Interface edits in a nanobody against a Bacteroidales tetratricopeptide repeat protein

The target was a tetratricopeptide repeat protein from Bacteroidales, represented by this sequence: MELISNMLNTDFQEKDKLYYMRGNLYSKKSDWHKAMNDYQKAIDLNAESPAVGARKVLLDILNFYNKDMYNQ

The starting nanobody, numbered sequentially along its chain, was: QVQLQESGGGLVQAGGSLRLSCAASGSTSDILHIGWYRQAPGKEREQVAGITNDGKIGYADSVKGRFTISRDNDTVYLQMNSLKPEDTAVYYCAAYVLDDSGGRPWSKYWGQGTQVTVSS

A model of the two together, with the target as the first chain:
């Protein structure tokens, strides 16, 4: 986590891959909103990022629980 | 790789109960979410319950109050009470898995399904 975050504060090439990797780490920690944010940053930098698929899957999961939790 | 095995389906009279099990094996530490789904003949598959790796639980309105999801290690259960003929379907468990070792970051794995039939 910290290594990726430190590299993002530099001129590192391919930051889309770093955001995708950090999004995956946040997902494994169940930090859903930070995961979603990092996936979106990866997509903004590269529309072909695998974060496109990852974000869609995570949205499907969250919509089931958010509907039940907030709309019930 | 994750494998899912459902069990516990069968024939039951209306008002009865069944307990379904979903045993996960393989790379189970990568599972982020397990859900129970069902598909009746001629209908779309629908999610009826889910549990996340951090213990968040949700239900579809059609089963709330009657179905209870729980987890014991790598096995997820669905306790189905007050069953109705409308609950007749093939029930599937599915897992969302984040597997970053093979270059495909998210995969959804399905079990084979278990038939639940509720007679009037």
């Amino acid at each position: 986590m910290e290594l990726i975050s430190n590299m993002l504060n530099t001129d590192f090439q391919e930051k889309d891959k770093l955001y995708y990797m950090r999004g995956n780490l946040y997902s494994k920690k169940s930090d859903w909103h930070k995961a979603m944010n990092d996936y979106q940053k990866a997509i903004d930098l590269n529309a072909e990022s695998p974060a496109v698929g990852a974000r869609k899957v995570l949205l499907d999961i969250l919509n089931f629980y958010n509907k039940d939790m907030y709309n019930q | 790789q994750v494998q899912l095995q459902e069990s516990g389906g069968g024939l039951v009279q209306a008002g009865g109960s069944l307990r379904l099990s979903c045993a996960a094996s393989g790379s189970t530490s990568d599972i982020l979410h397990i859900g129970w789904y069902r598909q009746a003949p001629g209908k779309e598959r629908e999610q009826v319950a889910g549990i996340t790796n951090d213990g968040k639980i949700g239900y579809a309105d059609s089963v709330k109050g009657r179905f209870t999801i729980s987890r014991d290690n790598d096995t997820v259960y669905l306790q189905m009470n007050s069953l109705k003929p409308e609950d007749t379907a093939v029930y599937y468990c599915a897992a969302y898995v984040l597997d970053d070792s093979g270059g495909r970051p998210w995969s959804k794995y399905w079990g084979q399904g278990t038939q639940v039939t509720v007679s009037s």

All structures and statements about binding came from computed predictions of the interface, and none was tested by experiment.

Computationally, the first design, carrying G50R and Y59K in CDR2, bound less favorably than the starting nanobody, which remained the reference (the best design so far, on which each new one was built). The backbone of G50 had hydrogen-bonded to target Y65, while Y59 grazed target F64. The edited binder could not be placed reliably, so crowding by the arginine was only a possible explanation.

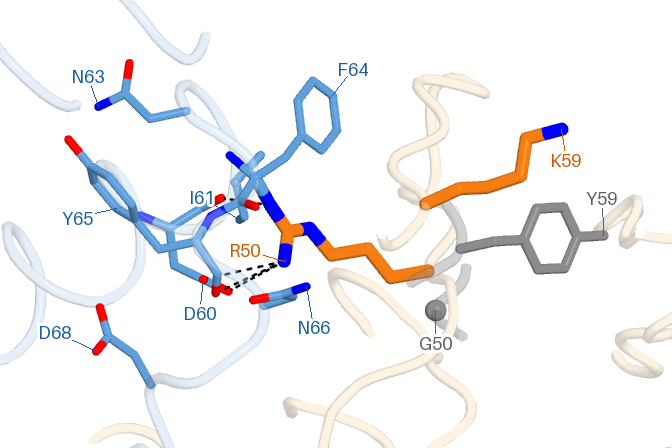
G50R and Y59K near target F64 and Y65, with old side chains in gray, new ones in orange and target residues in blue. Throughout, dashed lines are the polar contacts of just the one model drawn; the discussion ignores those that don't recur across predictions.

With T52L, the modelled complex appeared more stable, and this design became the reference. Like threonine, leucine lay against target W32 and Y65, but its larger, nonpolar side chain probably suited those aromatic rings better. Binder N53 also gained contact with target W32, although G50 lost its hydrogen bond.

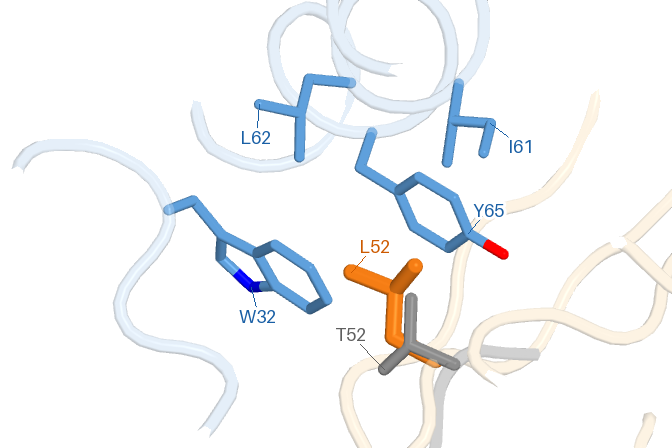
T52L beside target W32, I61, L62 and Y65.

The CDR3 edit S101G neither helped nor hurt predicted binding and was not kept. Neither residue made lasting contact with the target, so the serine hydroxyl apparently contributed little.

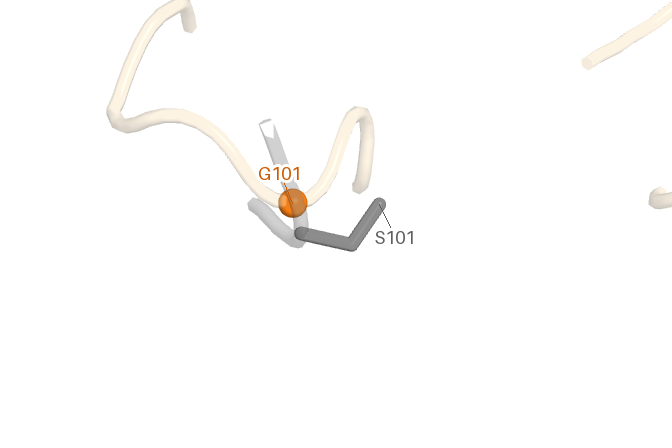
S101G, with no target residue close enough to be drawn.

Relative to the reference, the design with N53K, I57F and W106Y was predicted to bind worse and was set aside. In CDR3, W106 had covered target A54, V57, L58 and I61. Tyrosine retained only V57 of that hydrophobic patch, a plausible cost despite a new hydrogen bond to target S27. K53 bonded to the backbone of target K28 in place of contacts with S30 and W32, and F57 remained peripheral.

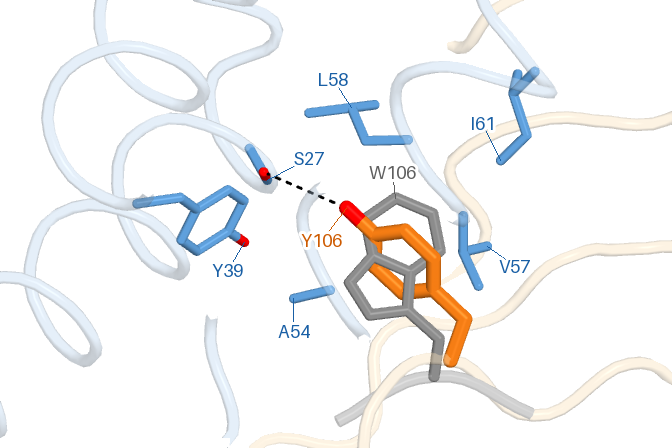
W106Y among target S27, A54, V57, L58 and I61.

The computed outcome of I57T and G58S was an improvement, and both edits were carried forward. T57 only brushed target Y65, whereas S58 settled against target F64 and Y65 and hydrogen-bonded to the F64 backbone. A small polar side chain may have filled space that glycine left open, though the edits were not tested separately.

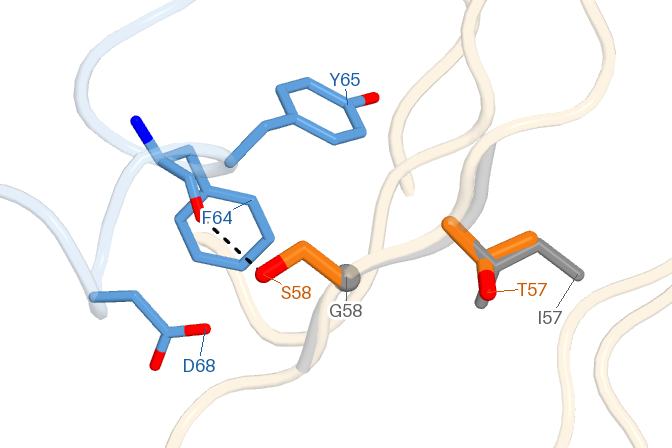
G58S and I57T near target F64, Y65 and D68.

The next design combined N53T, Y59P and W106H, was predicted to be strongly destabilizing for binding, and was discarded. Histidine reached only target A54, again suggesting that the hydrophobic patch needed a large ring. T53 kept the hydrogen bond to target S30 but left W32. Proline may also have distorted CDR2, since the adjacent S58 lost its bond to target F64.

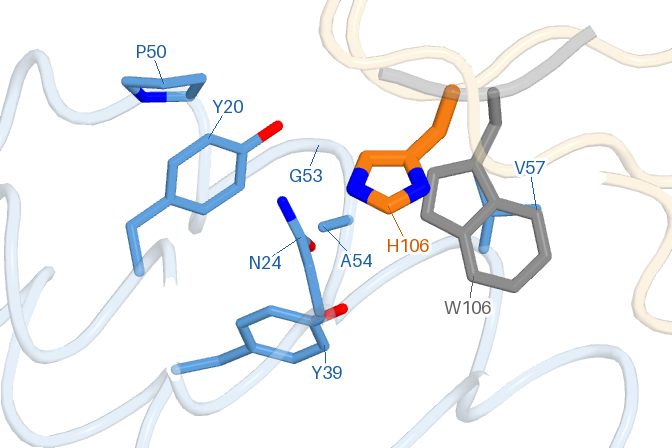
W106H among target Y20, Y39, A54 and V57.

In the calculation, the binder carrying G50A, Y96F and L98Q bound far less favorably than the reference, which stood. Y96 had rested on target V57 and I61, L98 had lain along target N24 and K28, and G50 had skimmed target F64 and Y65. No dependable arrangement of the new complex emerged, so contacts could not explain the loss.

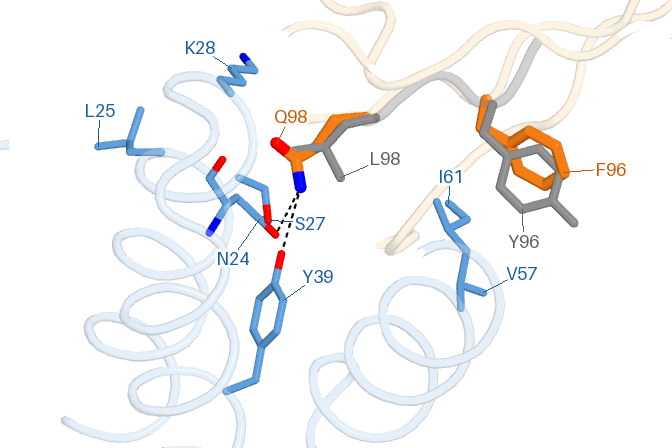
L98Q and Y96F near target N24, K28, V57 and I61.

Carrying L98V alone, the predicted complex appeared about as stable as the reference, and leucine was retained. Valine reached the same target residues, N24 and K28, so a shorter aliphatic side chain seemed sufficient. Contacts gained elsewhere, including a hydrogen bond from W106 to target N24, brought no clear benefit.

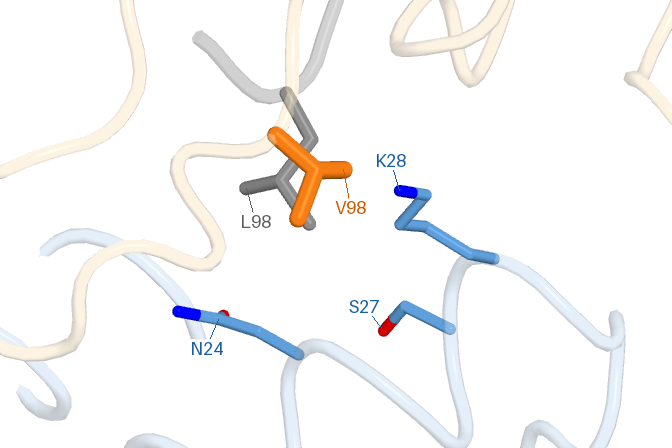
L98V beside target N24, S27 and K28.

Together, G50A and L52A hurt predicted binding and were dropped. A50 made closer contact with target F64 and Y65, and A52 formed a backbone hydrogen bond to Y65. However, binder positions 52 and 53 both lost touch with target W32, and uncovering that ring may have outweighed the additions.

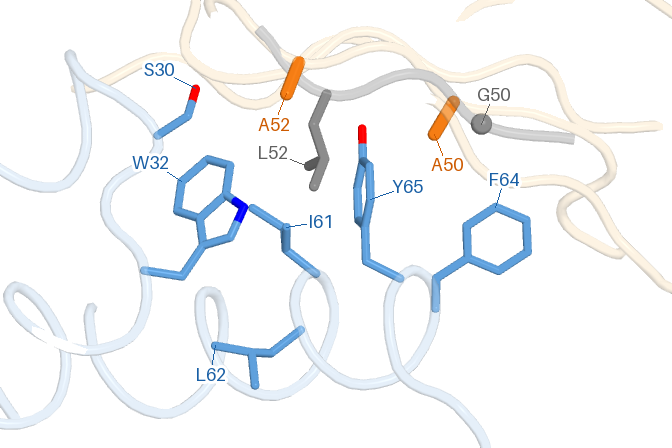
L52A and G50A near target W32, F64 and Y65.

Relative to the reference, the design with H33I, T57L and S58W was expected to bind far worse and was rejected. H33 in CDR1 had contacted target I61 and hydrogen-bonded to Y65, a bond that an isoleucine side chain cannot make. T57 had been marginal, but tryptophan may have been too large for the site of S58 against target F64. Without a reliable model of the complex, these explanations remained tentative.

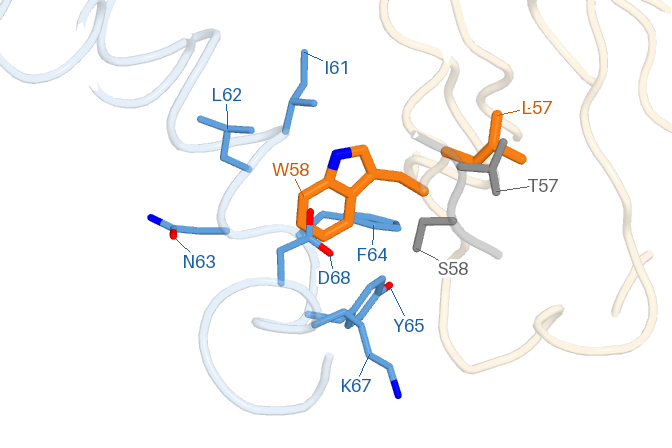
S58W and T57L near target F64, Y65 and D68.

The modelled effect of I34V, S58G and G103Y on target engagement was an improvement, giving a new reference. In CDR3, Y103 reached target K17, where an aromatic ring could lie along the lysine side chain. V34 made no lasting contact, and G58 gave up the bond to target F64, while binder L32 and L52 gained contact with target W32 and I61, respectively. The tyrosine was a plausible contributor, but its effect was not isolated.

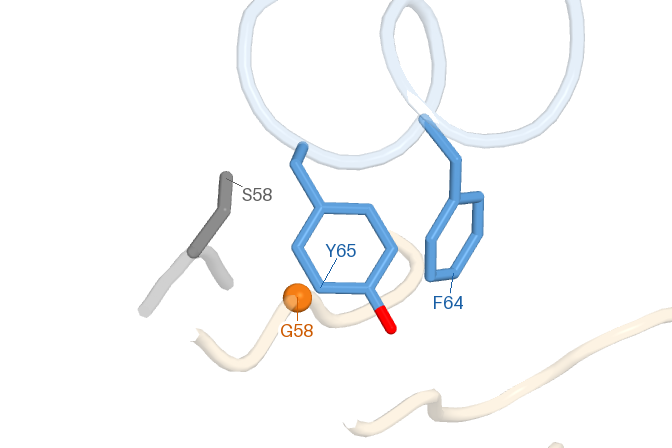
S58G beside target F64 and Y65.

A design combining L32V, T57D and D99N was computed to destabilize binding and was not adopted. In CDR1, the shorter V32 kept target W32 but lost S27, while binder positions 57 and 99 stayed at the fringe. D100 gained a salt bridge to target K28, so the mixed contact changes offered no clear explanation.

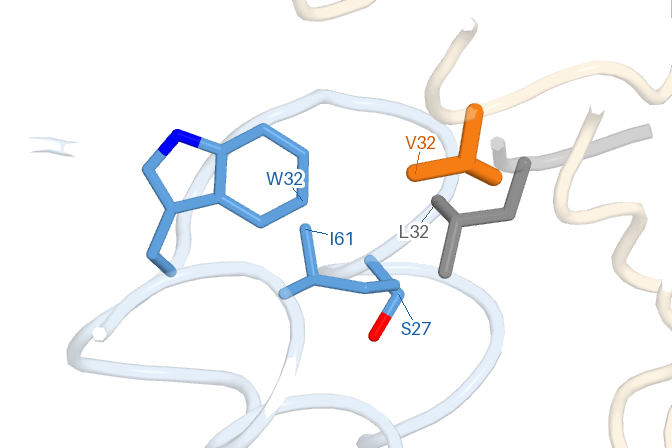
L32V beside target S27, W32 and I61.

Computationally, the binder carrying L32I, G58S and L98V bound more favorably than the reference and replaced it. I32 lay against target K28 and W32, S58 restored the hydrogen bond to the target F64 backbone, and V98 met target N24 and K28. Because L98V had earlier been neutral alone, the other edits seemed the likelier contributors, although the surrounding sequence had changed.

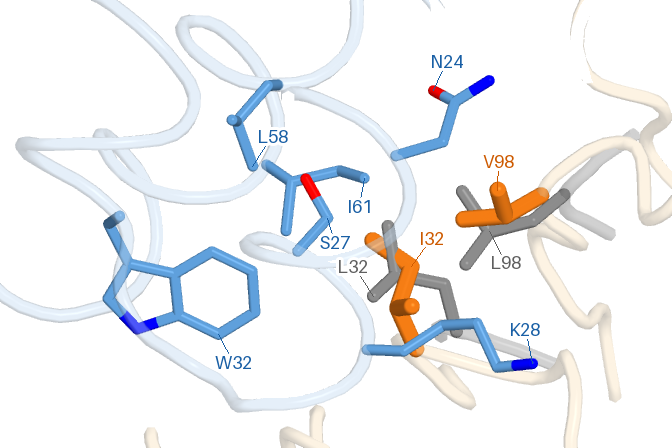
L32I and L98V near target N24, S27, K28 and W32.

With D30N, D99G and G102P, the modelled complex appeared more stable than the reference, and all three were kept. N30 exchanged a salt bridge with target K28 for a hydrogen bond, the G99 backbone bonded to target N24, and P102 nestled against target K17 and M21. Flexible glycine and rigid proline may together have fitted CDR3 more closely to this target helix.

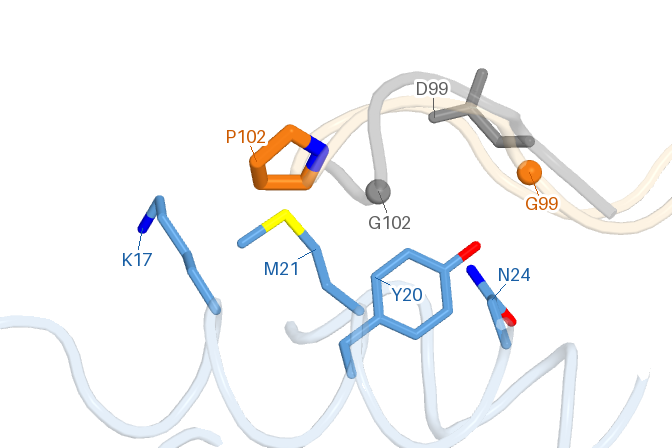
G102P and D99G beside target K17, Y20, M21 and N24.

Binding was next modelled for L52Y, D54E and V98L, which hurt it, leaving the reference unchanged. Y52 extended to target S30 and I61, E54 loosened from target S30, and L98 kept the contacts of valine. Binder I32 lost target K28 and W32, and N53 lost its bond to the target S27 backbone, suggesting that the added bulk displaced neighboring residues.

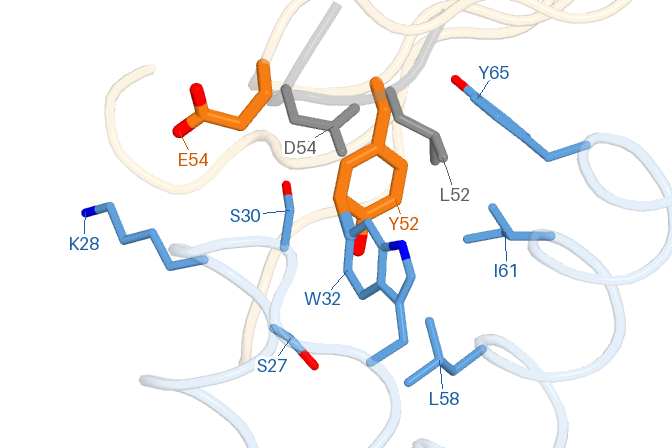
L52Y and D54E near target S30, W32, I61 and Y65.

Against the reference, the design with D54P and K56Q was predicted to bind about equally and was not retained. Q56 leaned on target Y65 as lysine had, so the charge seemed dispensable. P54 largely withdrew from target S30, and hydrogen bonds gained elsewhere may have offset those lost.

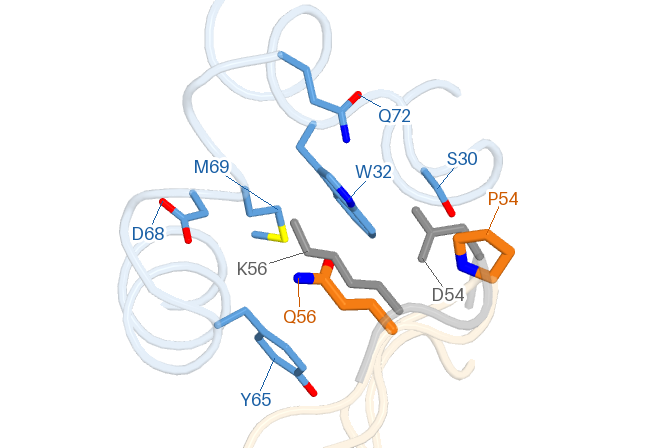
K56Q and D54P near target S30, W32 and Y65.

The computed outcome of I51Y, L52Y and G99S was essentially no change, and the reference stood. Y52 hydrogen-bonded to the backbone of target I61 and Y65, but binder positions 51 and 33 lost their bonds to Y65, perhaps an even exchange. S99 preserved the backbone bond to target N24, which therefore did not require glycine.

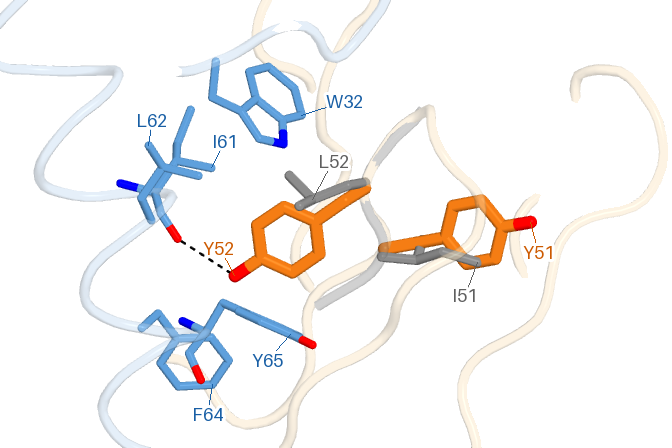
L52Y and I51Y near target W32, I61 and Y65.

The design carrying S58G, V98I and K108S was predicted to be neutral for binding and was not taken forward. I98 kept target N24 and K28, and position 108 stayed clear of the target. G58 lost the bond to target F64, and I32 lost target K28 and W32. The contacts did not explain why these losses were tolerated.

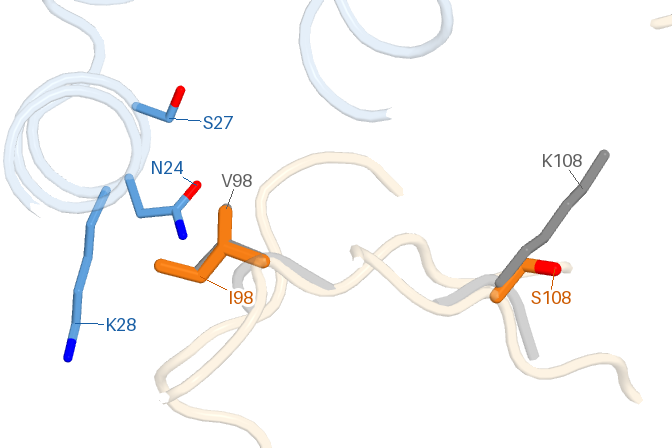
V98I and K108S, shown with target N24, S27 and K28.

The best design overall was the one that introduced D30N, D99G and G102P, having inherited L32I, I34V, T52L, I57T, G58S, L98V and G103Y. It was predicted to bind far better than the starting nanobody, with a confidently modelled interface. Its sequence was: QVQLQESGGGLVQAGGSLRLSCAASGSTSNIIHVGWYRQAPGKEREQVAGILNDGKTSYADSVKGRFTISRDNDTVYLQMNSLKPEDTAVYYCAAYVVGDSPYRPWSKYWGQGTQVTVSS

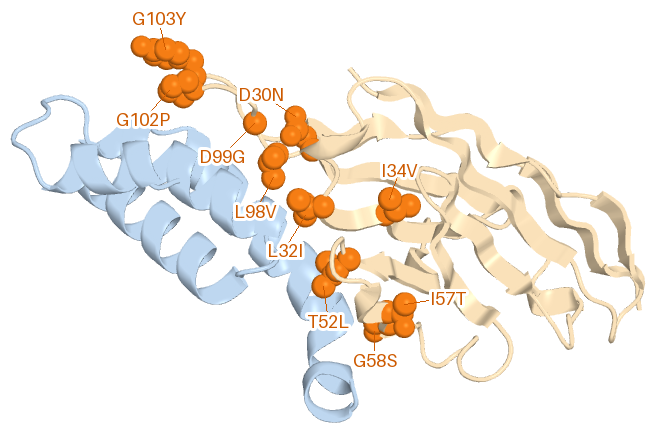
The final complex, with the target in pale blue, the binder in pale orange and side chains that differ from the start as orange spheres.

Taken together, the predictions favored a binder that covered the target's aromatic and aliphatic surfaces and placed hydrogen bonds around them. Leucine at 52, the only edit to improve predicted binding in isolation, spanned target W32 and Y65. Around it, the best design used aliphatic I32 against target W32, H33 against Y65, and polar N53 along target S27, K28 and S30. Beside target F64, the favored residues were small: glycine at 50 and serine or glycine at 58. In CDR3, the predictions favored large aromatics, Y96 and W106, over the hydrophobic patch around target V57, with leucine, valine or isoleucine at 98. They also favored designs in which P102 and Y103 extended the interface toward target K17 and M21.

The predictions disfavored designs that enlarged G50, shrank L52 to alanine, replaced H33, put tryptophan at 58 or gave position 106 a smaller ring, although each of these came with other edits. Added contacts were no guarantee of better predicted binding, particularly when neighboring residues lost their own.